Nanobody substitutions against an HNH domain-containing protein from Aeromonas

A loop serine, hydrogen-bonded from two different CDRs of the starting nanobody, is the landmark of this site on an Aeromonas HNH domain-containing protein. Two phenylalanines and a histidine share its loop, and the neighbouring helices carry arginines and lysines. Everything said here about structure and binding, including each outcome, comes from computed predictions and has not been measured.

Target sequence, which may be one domain of the protein: MGNIAKQRHQAAVRQSFHCFYCGLPMWEASPAALMQQYRLTPAEARLLQCTGEHLQPRGEGGSNQTVNIVAACRHCNGTRHKTPKVLSPEQYQKKVRARVGKGGWFPKGITSKVKGNKTNGV

Starting nanobody: EVQLVESGGGVVQPGRSLRLSCAASGFTFSEYYMHWVRQAPGKGLEWIGNIGVFGLTDYNPSLKSLVTISRDDSTNTLYLQMNSLRAEDTAIYYCARLGPGGIGLTRGSPGDYWGKGTLVTVSS

Folding the sequences together gives this model.
């Protein structure tokens, strides 16, 4: 619990509690404030739960990496783990941001509620 | 001590462009998401956008066509480019390093760091 959860929290702090991949806001302890602010359903809020995402360090045996864990929402982290990781974290981030910008990636409605825009997905 | 100092504000005519700067010190700037927020006279805070550690930006959709956020990690400087300025863009512009309270849109929450702001007045 301690090391990974601590690193996740520290990453979330650096990220202003926004997902490393999609850029949407996340919650850690309770979704209540996020749900109230953006009028999210519990199911929508669950997708925005803050989780830890392990970056694979270049120095695999080395401990010189300064950043090893980023904070990612449940949806982005879960989706990345469903398929073989052929994209680097940065390449995956760019892919996710592009799809979010087109109104995809999330179930319809979440992005528009959080960003105040209706998606133009089609 | 975390310090954020905005500059580049002033009086500009409608239709013109303006670039604001924010000098950051007291923390590892390159590791943090940075934000621009503005407050028009007598109005609440309006989030403009942010920029992450790989330089990817995210914007308030109502302002996306008017603004561009960039950063220079070698000089610890955050930038806001504003184009086609209108009278309604008159505001105090703040750069900020926002913590968990930032999602509640509450200025001065623990873990939030704000500059003093720079005034932009769009007037003929």
């Amino acid at each position: 619990m301690g090391n990974i959860a601590k690193q996740r929290h520290q990453a979330a702090v650096r990220q202003s509690f926004h997902c490393f991949y999609c850029g949407l806001p996340m919650w850690e302890a309770s979704p209540a404030a996020l749900m109230q602010q953006y009028r999210l359903t519990p199911a929508e809020a669950r997708l925005l739960q803050c989780t830890g995402e392990h970056l694979q360090p270049r120095g695999e045996g080395g401990s010189n990496q300064t950043v090893n864990i980023v904070a990612a929402c449940r949806h982005c982290n879960g989706t990345r783990h469903k398929t073989p990781k052929v994209l680097s974290p940065e390449q995956y981030q760019k892919k996710v941001r592009a799809r979010v910008g087109k109104g995809g990636w999330f179930p319809k409605g979440i992005t528009s509620k959080v960003k105040g825009n209706k998606t133009n997905g089609v | 001590e975390v310090q954020l100092v905005e500059s580049g504000g002033g009086v500009v005519q409608p239709g013109r462009s303006l670039r604001l700067s924010c000098a950051a010190s007291g923390f590892t700037f390159s590791e943090y998401y940075m934000h621009w927020v503005r407050q028009a006279p007598g109005k609440g805070l309006e989030w403009i956008g942010n920029i992450g550690v790989f330089g990817l930006t995210d914007y308030n959709p109502s302002l996306k066509s008017l603004v561009t956020i960039s950063r220079d990690d070698s000089t610890n400087t955050l930038y806001l480019q504003m184009n086609s300025l209108r009278a309604e863009d008159t505001a105090i512009y703040y750069c900020a390093r926002l913590g968990p309270g930032g999602i509640g849109l509450t200025r001065g929450s623990p873990g939030d760091y704000w500059g003093k702001g720079t005034l932009v007045t769009v007037s003929s």

Residues are numbered sequentially along each chain, not by an antibody scheme. At the start, binder His35 and the backbone of binder Leu98 bond to that serine, target Ser16. CDR1 lies against target Arg14 and Gln15, CDR2 reaches target Phe20 and the nearby helices, and CDR3 touches target Phe17. Each variant is made from the best design so far, called the incumbent, and compared with it.

1. Binder Asp58 to Gly with Pro100 to Leu gives a far poorer predicted binder. In the incumbent, Asp58 in CDR2 forms a salt bridge with target Lys115, and Pro100 in CDR3 rests against target Phe17. The variant cannot be placed reliably on the target. Losing the charge pair is a plausible cause, but the effects of the two substitutions cannot be separated, and neither is kept.

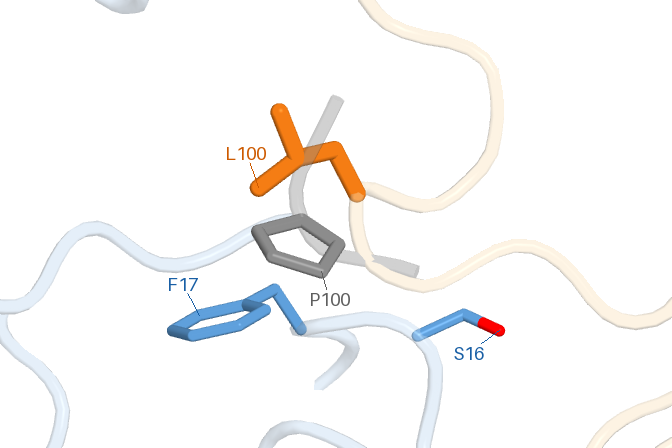
Binder Pro100 to Leu, with the old side chain in gray, the new one in orange, and target Ser16 and Phe17 in blue. Dashes in these pictures mark polar contacts in a single prediction; the text counts only contacts that most of the models share.

2. Binder Thr57 to Val leaves predicted affinity about the same. Either side chain at this CDR2 position only grazes target Arg97, which suggests that the hydroxyl contributes little. Nearby, binder Asp58 gains a salt bridge with target Arg97, while binder Leu56 loses contact with target Lys94. Thr57 stays.

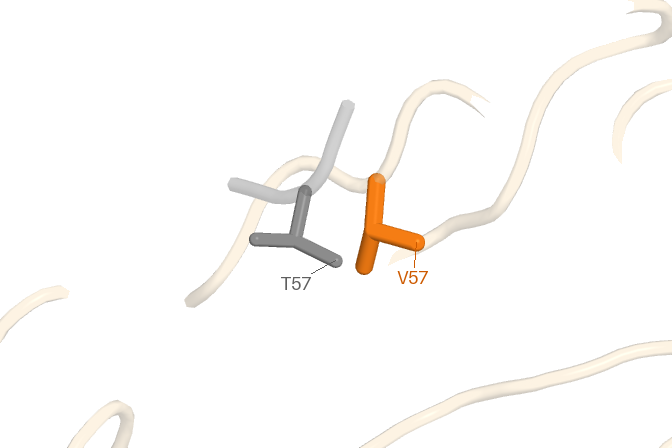
Binder Thr57 to Val, with no target residue near enough to be drawn.

3. Binder Asn50 to Met is predicted to improve binding. The asparagine, in CDR2, hardly reaches target His18, whereas methionine packs against it. Binder Ile103 also comes to rest on that histidine, and binder Val53 on target Phe20. A longer, flexible, nonpolar side chain probably fills space beside the ring and helps its neighbours settle. This variant becomes the incumbent.

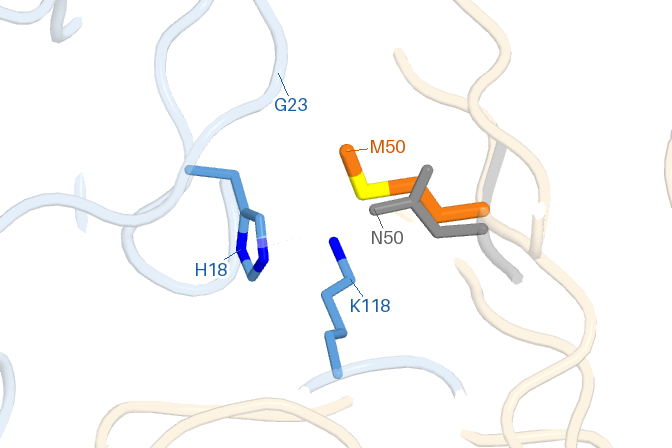
Binder Asn50 to Met, shown with target His18, Gly23 and Lys118.

4. With binder Tyr33 to Leu, predicted affinity falls. Leucine preserves this CDR1 position's main-chain hydrogen bond with the backbone of target Arg14, as well as its contact with target Gln15, but binder Val53 comes away from target Phe20. A broad aromatic ring may support the surrounding interface better than a smaller branched side chain does. The incumbent stands.

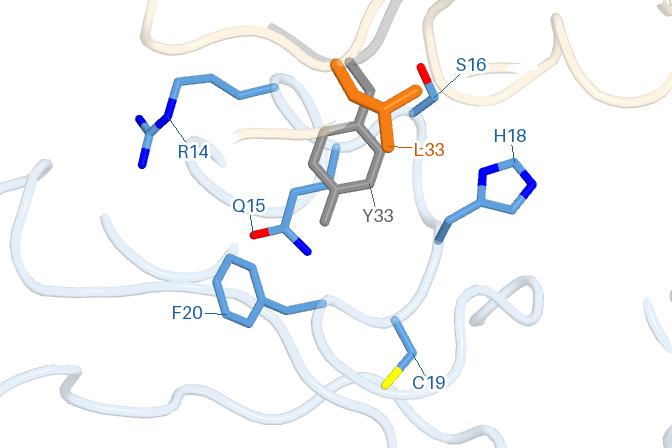
Binder Tyr33 to Leu beside target Arg14, Gln15, His18 and Phe20.

5. Binder Asp58 to Tyr with Gly104 to Ala ranks far lower. Asp58 pairs with target Lys115 and Lys118 in the incumbent. The tyrosine instead hydrogen-bonds to the backbone of target Tyr21 and lies against target Cys22, Gly23 and Arg97, and the nanobody shifts position. In CDR3, Gly104 brushes target Val122, while alanine finds no consistent partner. The new contacts may be a poor trade for the salt bridges, although the alanine could share the blame. Both substitutions are dropped.

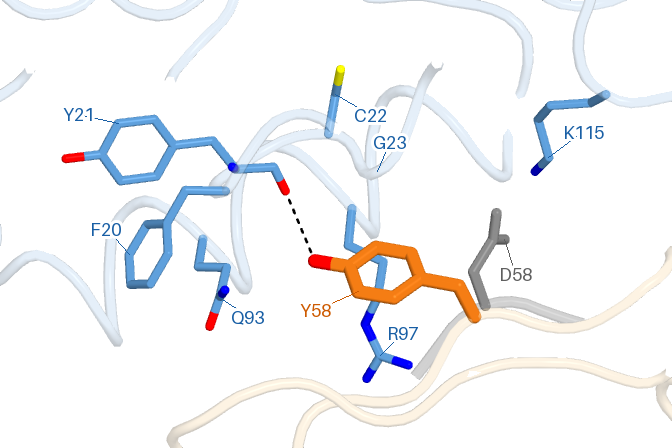
Binder Asp58 to Tyr among target Tyr21, Cys22, Gly23, Arg97 and Lys115.

6. Binder Met50 to Asp with Ile103 to Ala is expected to reduce affinity greatly. Both original side chains, one from CDR2 and one from CDR3, lean on target His18, and no dependable complex emerges for the variant. Stripping nonpolar cover from the histidine while bringing in a charge could explain this, though neither substitution is tested alone. Met50 and Ile103 remain.

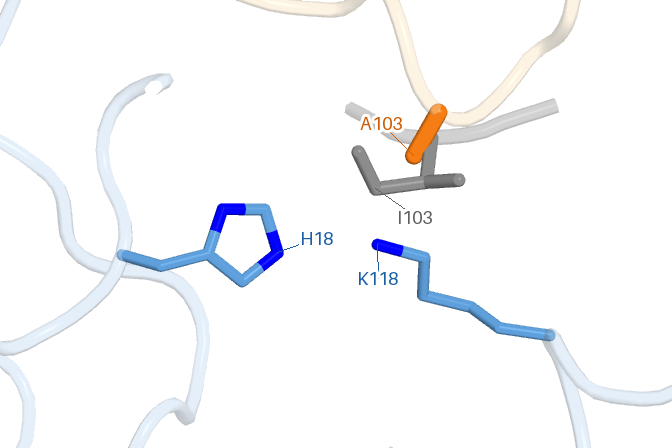
Binder Ile103 to Ala, shown with target His18 and Lys118.

7. Binder Met50 to Gln makes a much poorer predicted binder. The methionine's packing against target His18 gives way to an uncertain placement of the whole nanobody. Glutamine has nearly the same reach, so the benefit of methionine seems to depend on its nonpolar character. The shorter asparagine of the starting design is tolerated, perhaps because its amide stops short of the tightly packed region. The incumbent is unchanged.

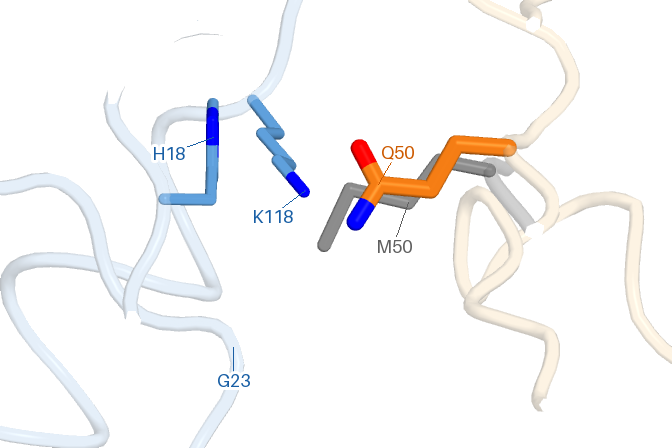
Binder Met50 to Gln near target His18, Gly23 and Lys118.

8. Binder Leu98 to Thr is predicted to impair binding severely. This CDR3 leucine bonds to target Ser16 through its backbone, which threonine could also do, yet the variant has no well-defined binding position. The contacts do not explain the loss. One possibility is that the leucine side chain holds the base of CDR3 in shape. Leu98 is retained.

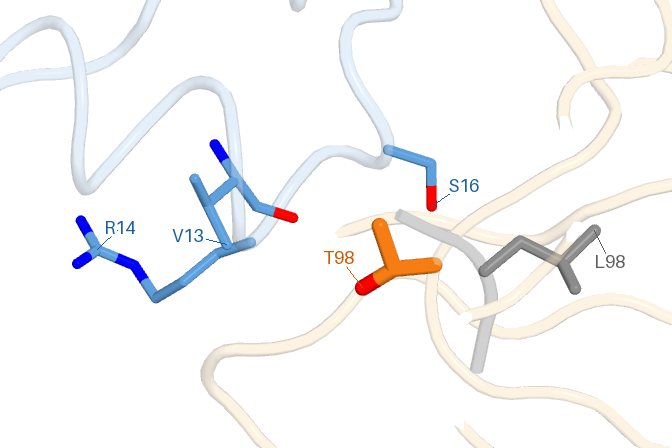
Binder Leu98 to Thr, laid onto the incumbent's pose, with target Val13, Arg14 and Ser16.

9. Binder Val53 to Ile ranks about level with the incumbent. The larger CDR2 side chain still touches target Phe20 and also reaches target Val67, but the nanobody moves and binder Ile103 loses contact with target His18. The gain and the loss may cancel, and the substitution is not carried forward.

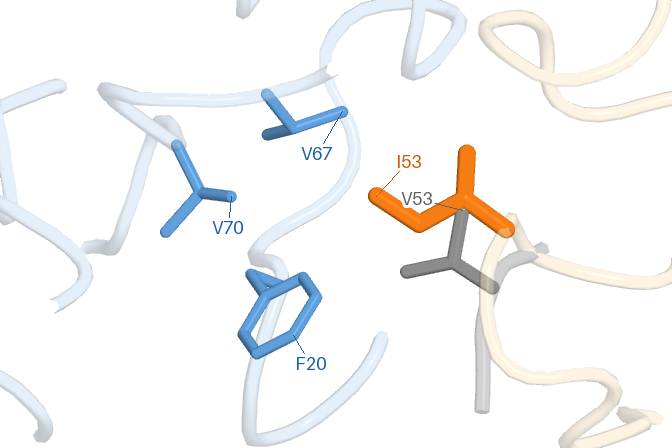
Binder Val53 to Ile with target Phe20, Val67 and Val70.

10. With binder Tyr33 to Arg, predicted affinity falls steeply. Tyrosine lies against target Gln15 and shares a backbone hydrogen bond with target Arg14, while the arginine variant yields no trustworthy arrangement. A flexible, charged side chain probably replaces the ring poorly, especially on a site already rich in positive charge. The incumbent stays.

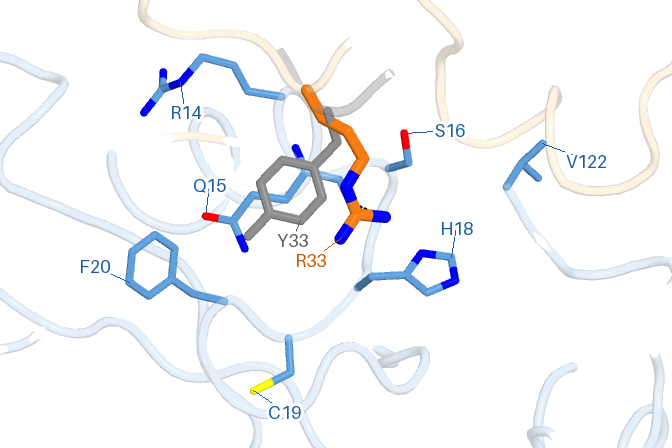
Binder Tyr33 to Arg beside target Arg14, Gln15, His18 and Phe20.

11. Binder Phe54 to Lys ranks much lower. In the incumbent, this CDR2 ring nestles among target Phe20, Pro89, Glu90 and Gln93, where the loop meets a helix. Lysine might in principle pair with the glutamate, but the variant cannot be positioned with any certainty. The patch appears to need nonpolar bulk more than a complementary charge, and Phe54 is kept.

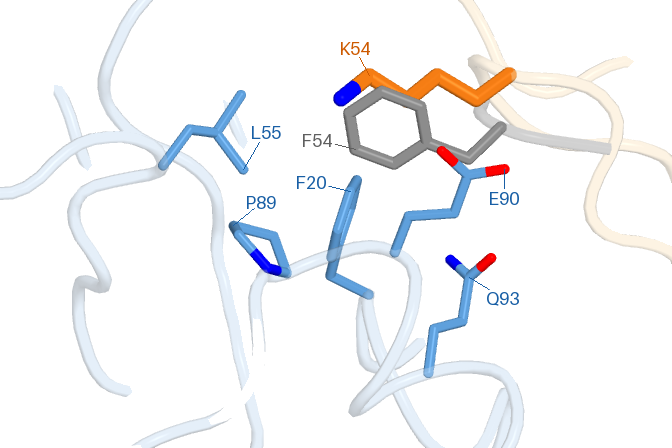
Binder Phe54 to Lys, laid onto the incumbent's pose, with target Phe20, Pro89, Glu90 and Gln93.

12. Binder Tyr33 to Arg with His35 to Gln is a far poorer predicted binder. The original CDR1 residues engage target Arg14, Gln15 and Ser16, and the variant's contacts are too uncertain to describe. Because the arginine alone causes a large drop in variant 10, this result says little about glutamine at position 35. Neither substitution is adopted.

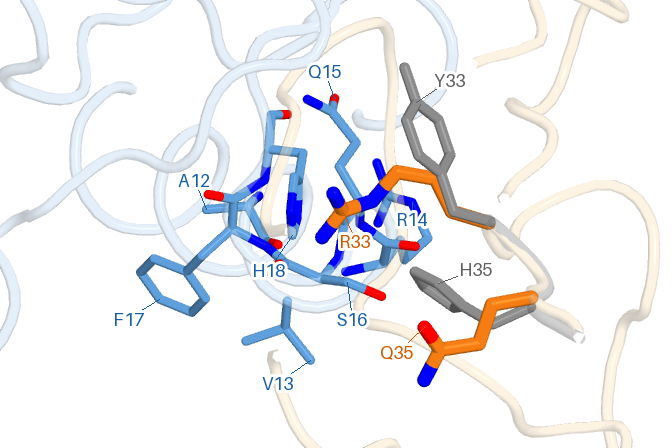
Binder Tyr33 to Arg and His35 to Gln, laid onto the incumbent's pose, with the target stretch from Ala12 to His18.

13. Binder Tyr33 to Trp is expected to enhance affinity. Tryptophan keeps the backbone bond with target Arg14 and the contact with target Gln15, and extends onto target His18 and Phe20. Taken with the leucine and arginine results, this suggests that the position rewards a broad aromatic surface spanning the target's helix and loop. The new incumbent carries Trp33 and Met50.

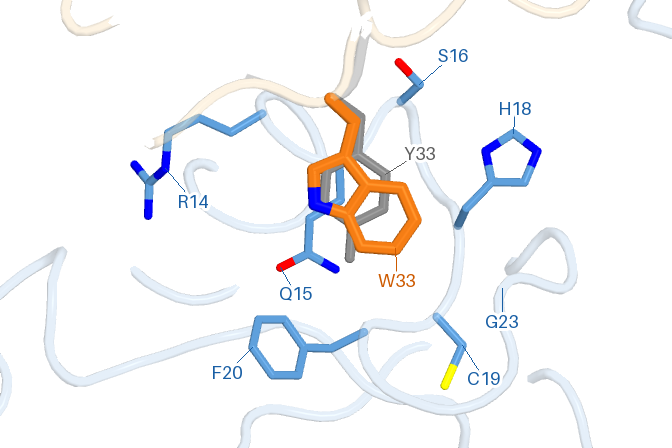
Binder Tyr33 to Trp beside target Arg14, Gln15, His18 and Phe20.

14. Binder Asp58 to Ala sends predicted affinity sharply down. The aspartate forms a salt bridge with target Lys118 in this incumbent, and alanine makes no lasting contact with the target. Here position 58 changes alone, which supports the inference that its negative charge matters and that removing it contributes to the outcomes of variants 1 and 5. Asp58 stays.

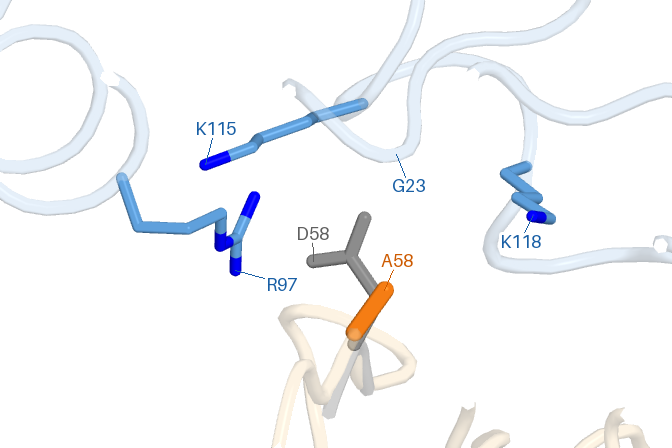
Binder Asp58 to Ala with target Arg97, Lys115 and Lys118.

15. Binder Leu56 to Met with Pro100 to Ile ranks higher. In CDR2, methionine keeps leucine's contacts with target Gln93 and Arg97 and adds target Gly23. In CDR3, isoleucine rests on target Phe17 as proline does. Binder Pro61, in the framework, gains contact with target Thr119, while binder Val53 loses a backbone hydrogen bond to target Gln93. Closer nonpolar packing may account for the gain, but neither substitution can be credited alone. Both pass into the incumbent.

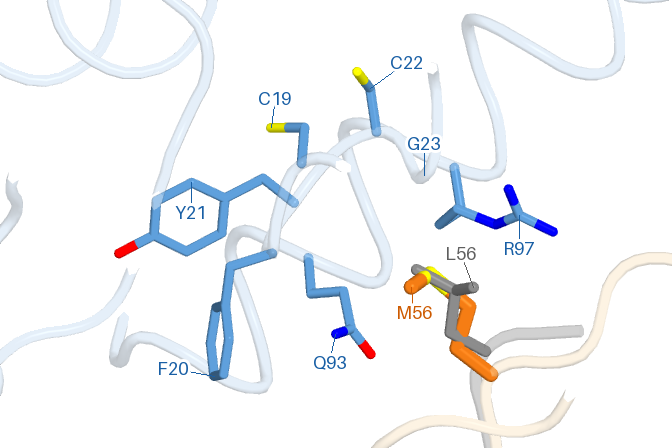
Binder Leu56 to Met among target Phe20, Gly23, Gln93 and Arg97.

16. Binder His35 to Gly is predicted to impair binding heavily. The histidine hydrogen-bonds to target Ser16, and without it the nanobody finds no reliable position. Glycine removes the bonding group and may also leave a cavity or loosen the end of CDR1. His35 is retained.

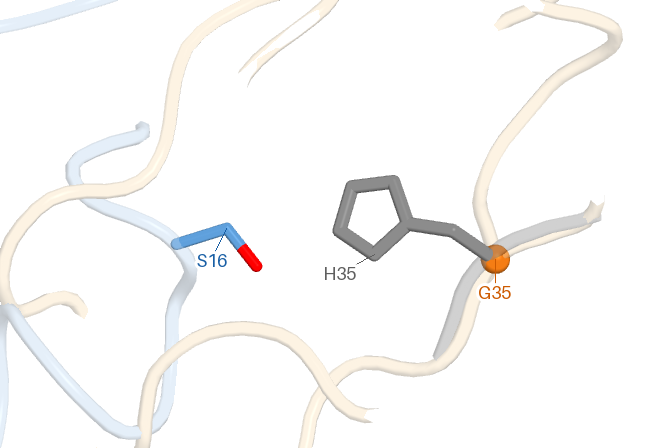
Binder His35 to Gly, laid onto the incumbent's pose, with target Ser16.

The best design overall is variant 15, which combines Tyr33 to Trp, Asn50 to Met, Leu56 to Met and Pro100 to Ile. It is a far better predicted binder than the starting nanobody, and its interface is modelled with confidence.

Final nanobody: EVQLVESGGGVVQPGRSLRLSCAASGFTFSEYWMHWVRQAPGKGLEWIGMIGVFGMTDYNPSLKSLVTISRDDSTNTLYLQMNSLRAEDTAIYYCARLGIGGIGLTRGSPGDYWGKGTLVTVSS

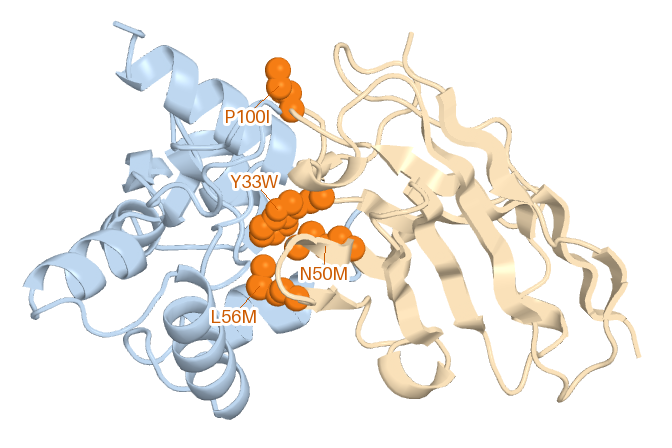
The whole final complex, with the target in pale blue, the binder in pale orange, and the side chains that differ from the start as orange spheres.

Against this target, the predictions favor a binder that covers the loop's exposed rings with aromatic and nonpolar side chains. Binder position 33 does best with tryptophan, which reaches target His18 and Phe20 while its backbone bonds to target Arg14. Position 50 suits methionine against target His18, and position 54 suits phenylalanine between target Phe20 and the adjacent helix. Binder Met56 and Ile100 are favored as a pair, whereas conservative substitutions at positions 53 and 57 make little difference.

The predictions also favor keeping the polar anchors: binder His35 and the Leu98 backbone at target Ser16, and a negative charge at binder position 58. That aspartate's partner varies among target Lys115, Lys118 and, in the final design, Arg97, so it seems to serve the basic patch as a whole. The changes to avoid are leucine or arginine at binder position 33, glutamine and probably aspartate at 50, lysine at 54, glycine at 35, threonine at 98, and loss of the acid at 58.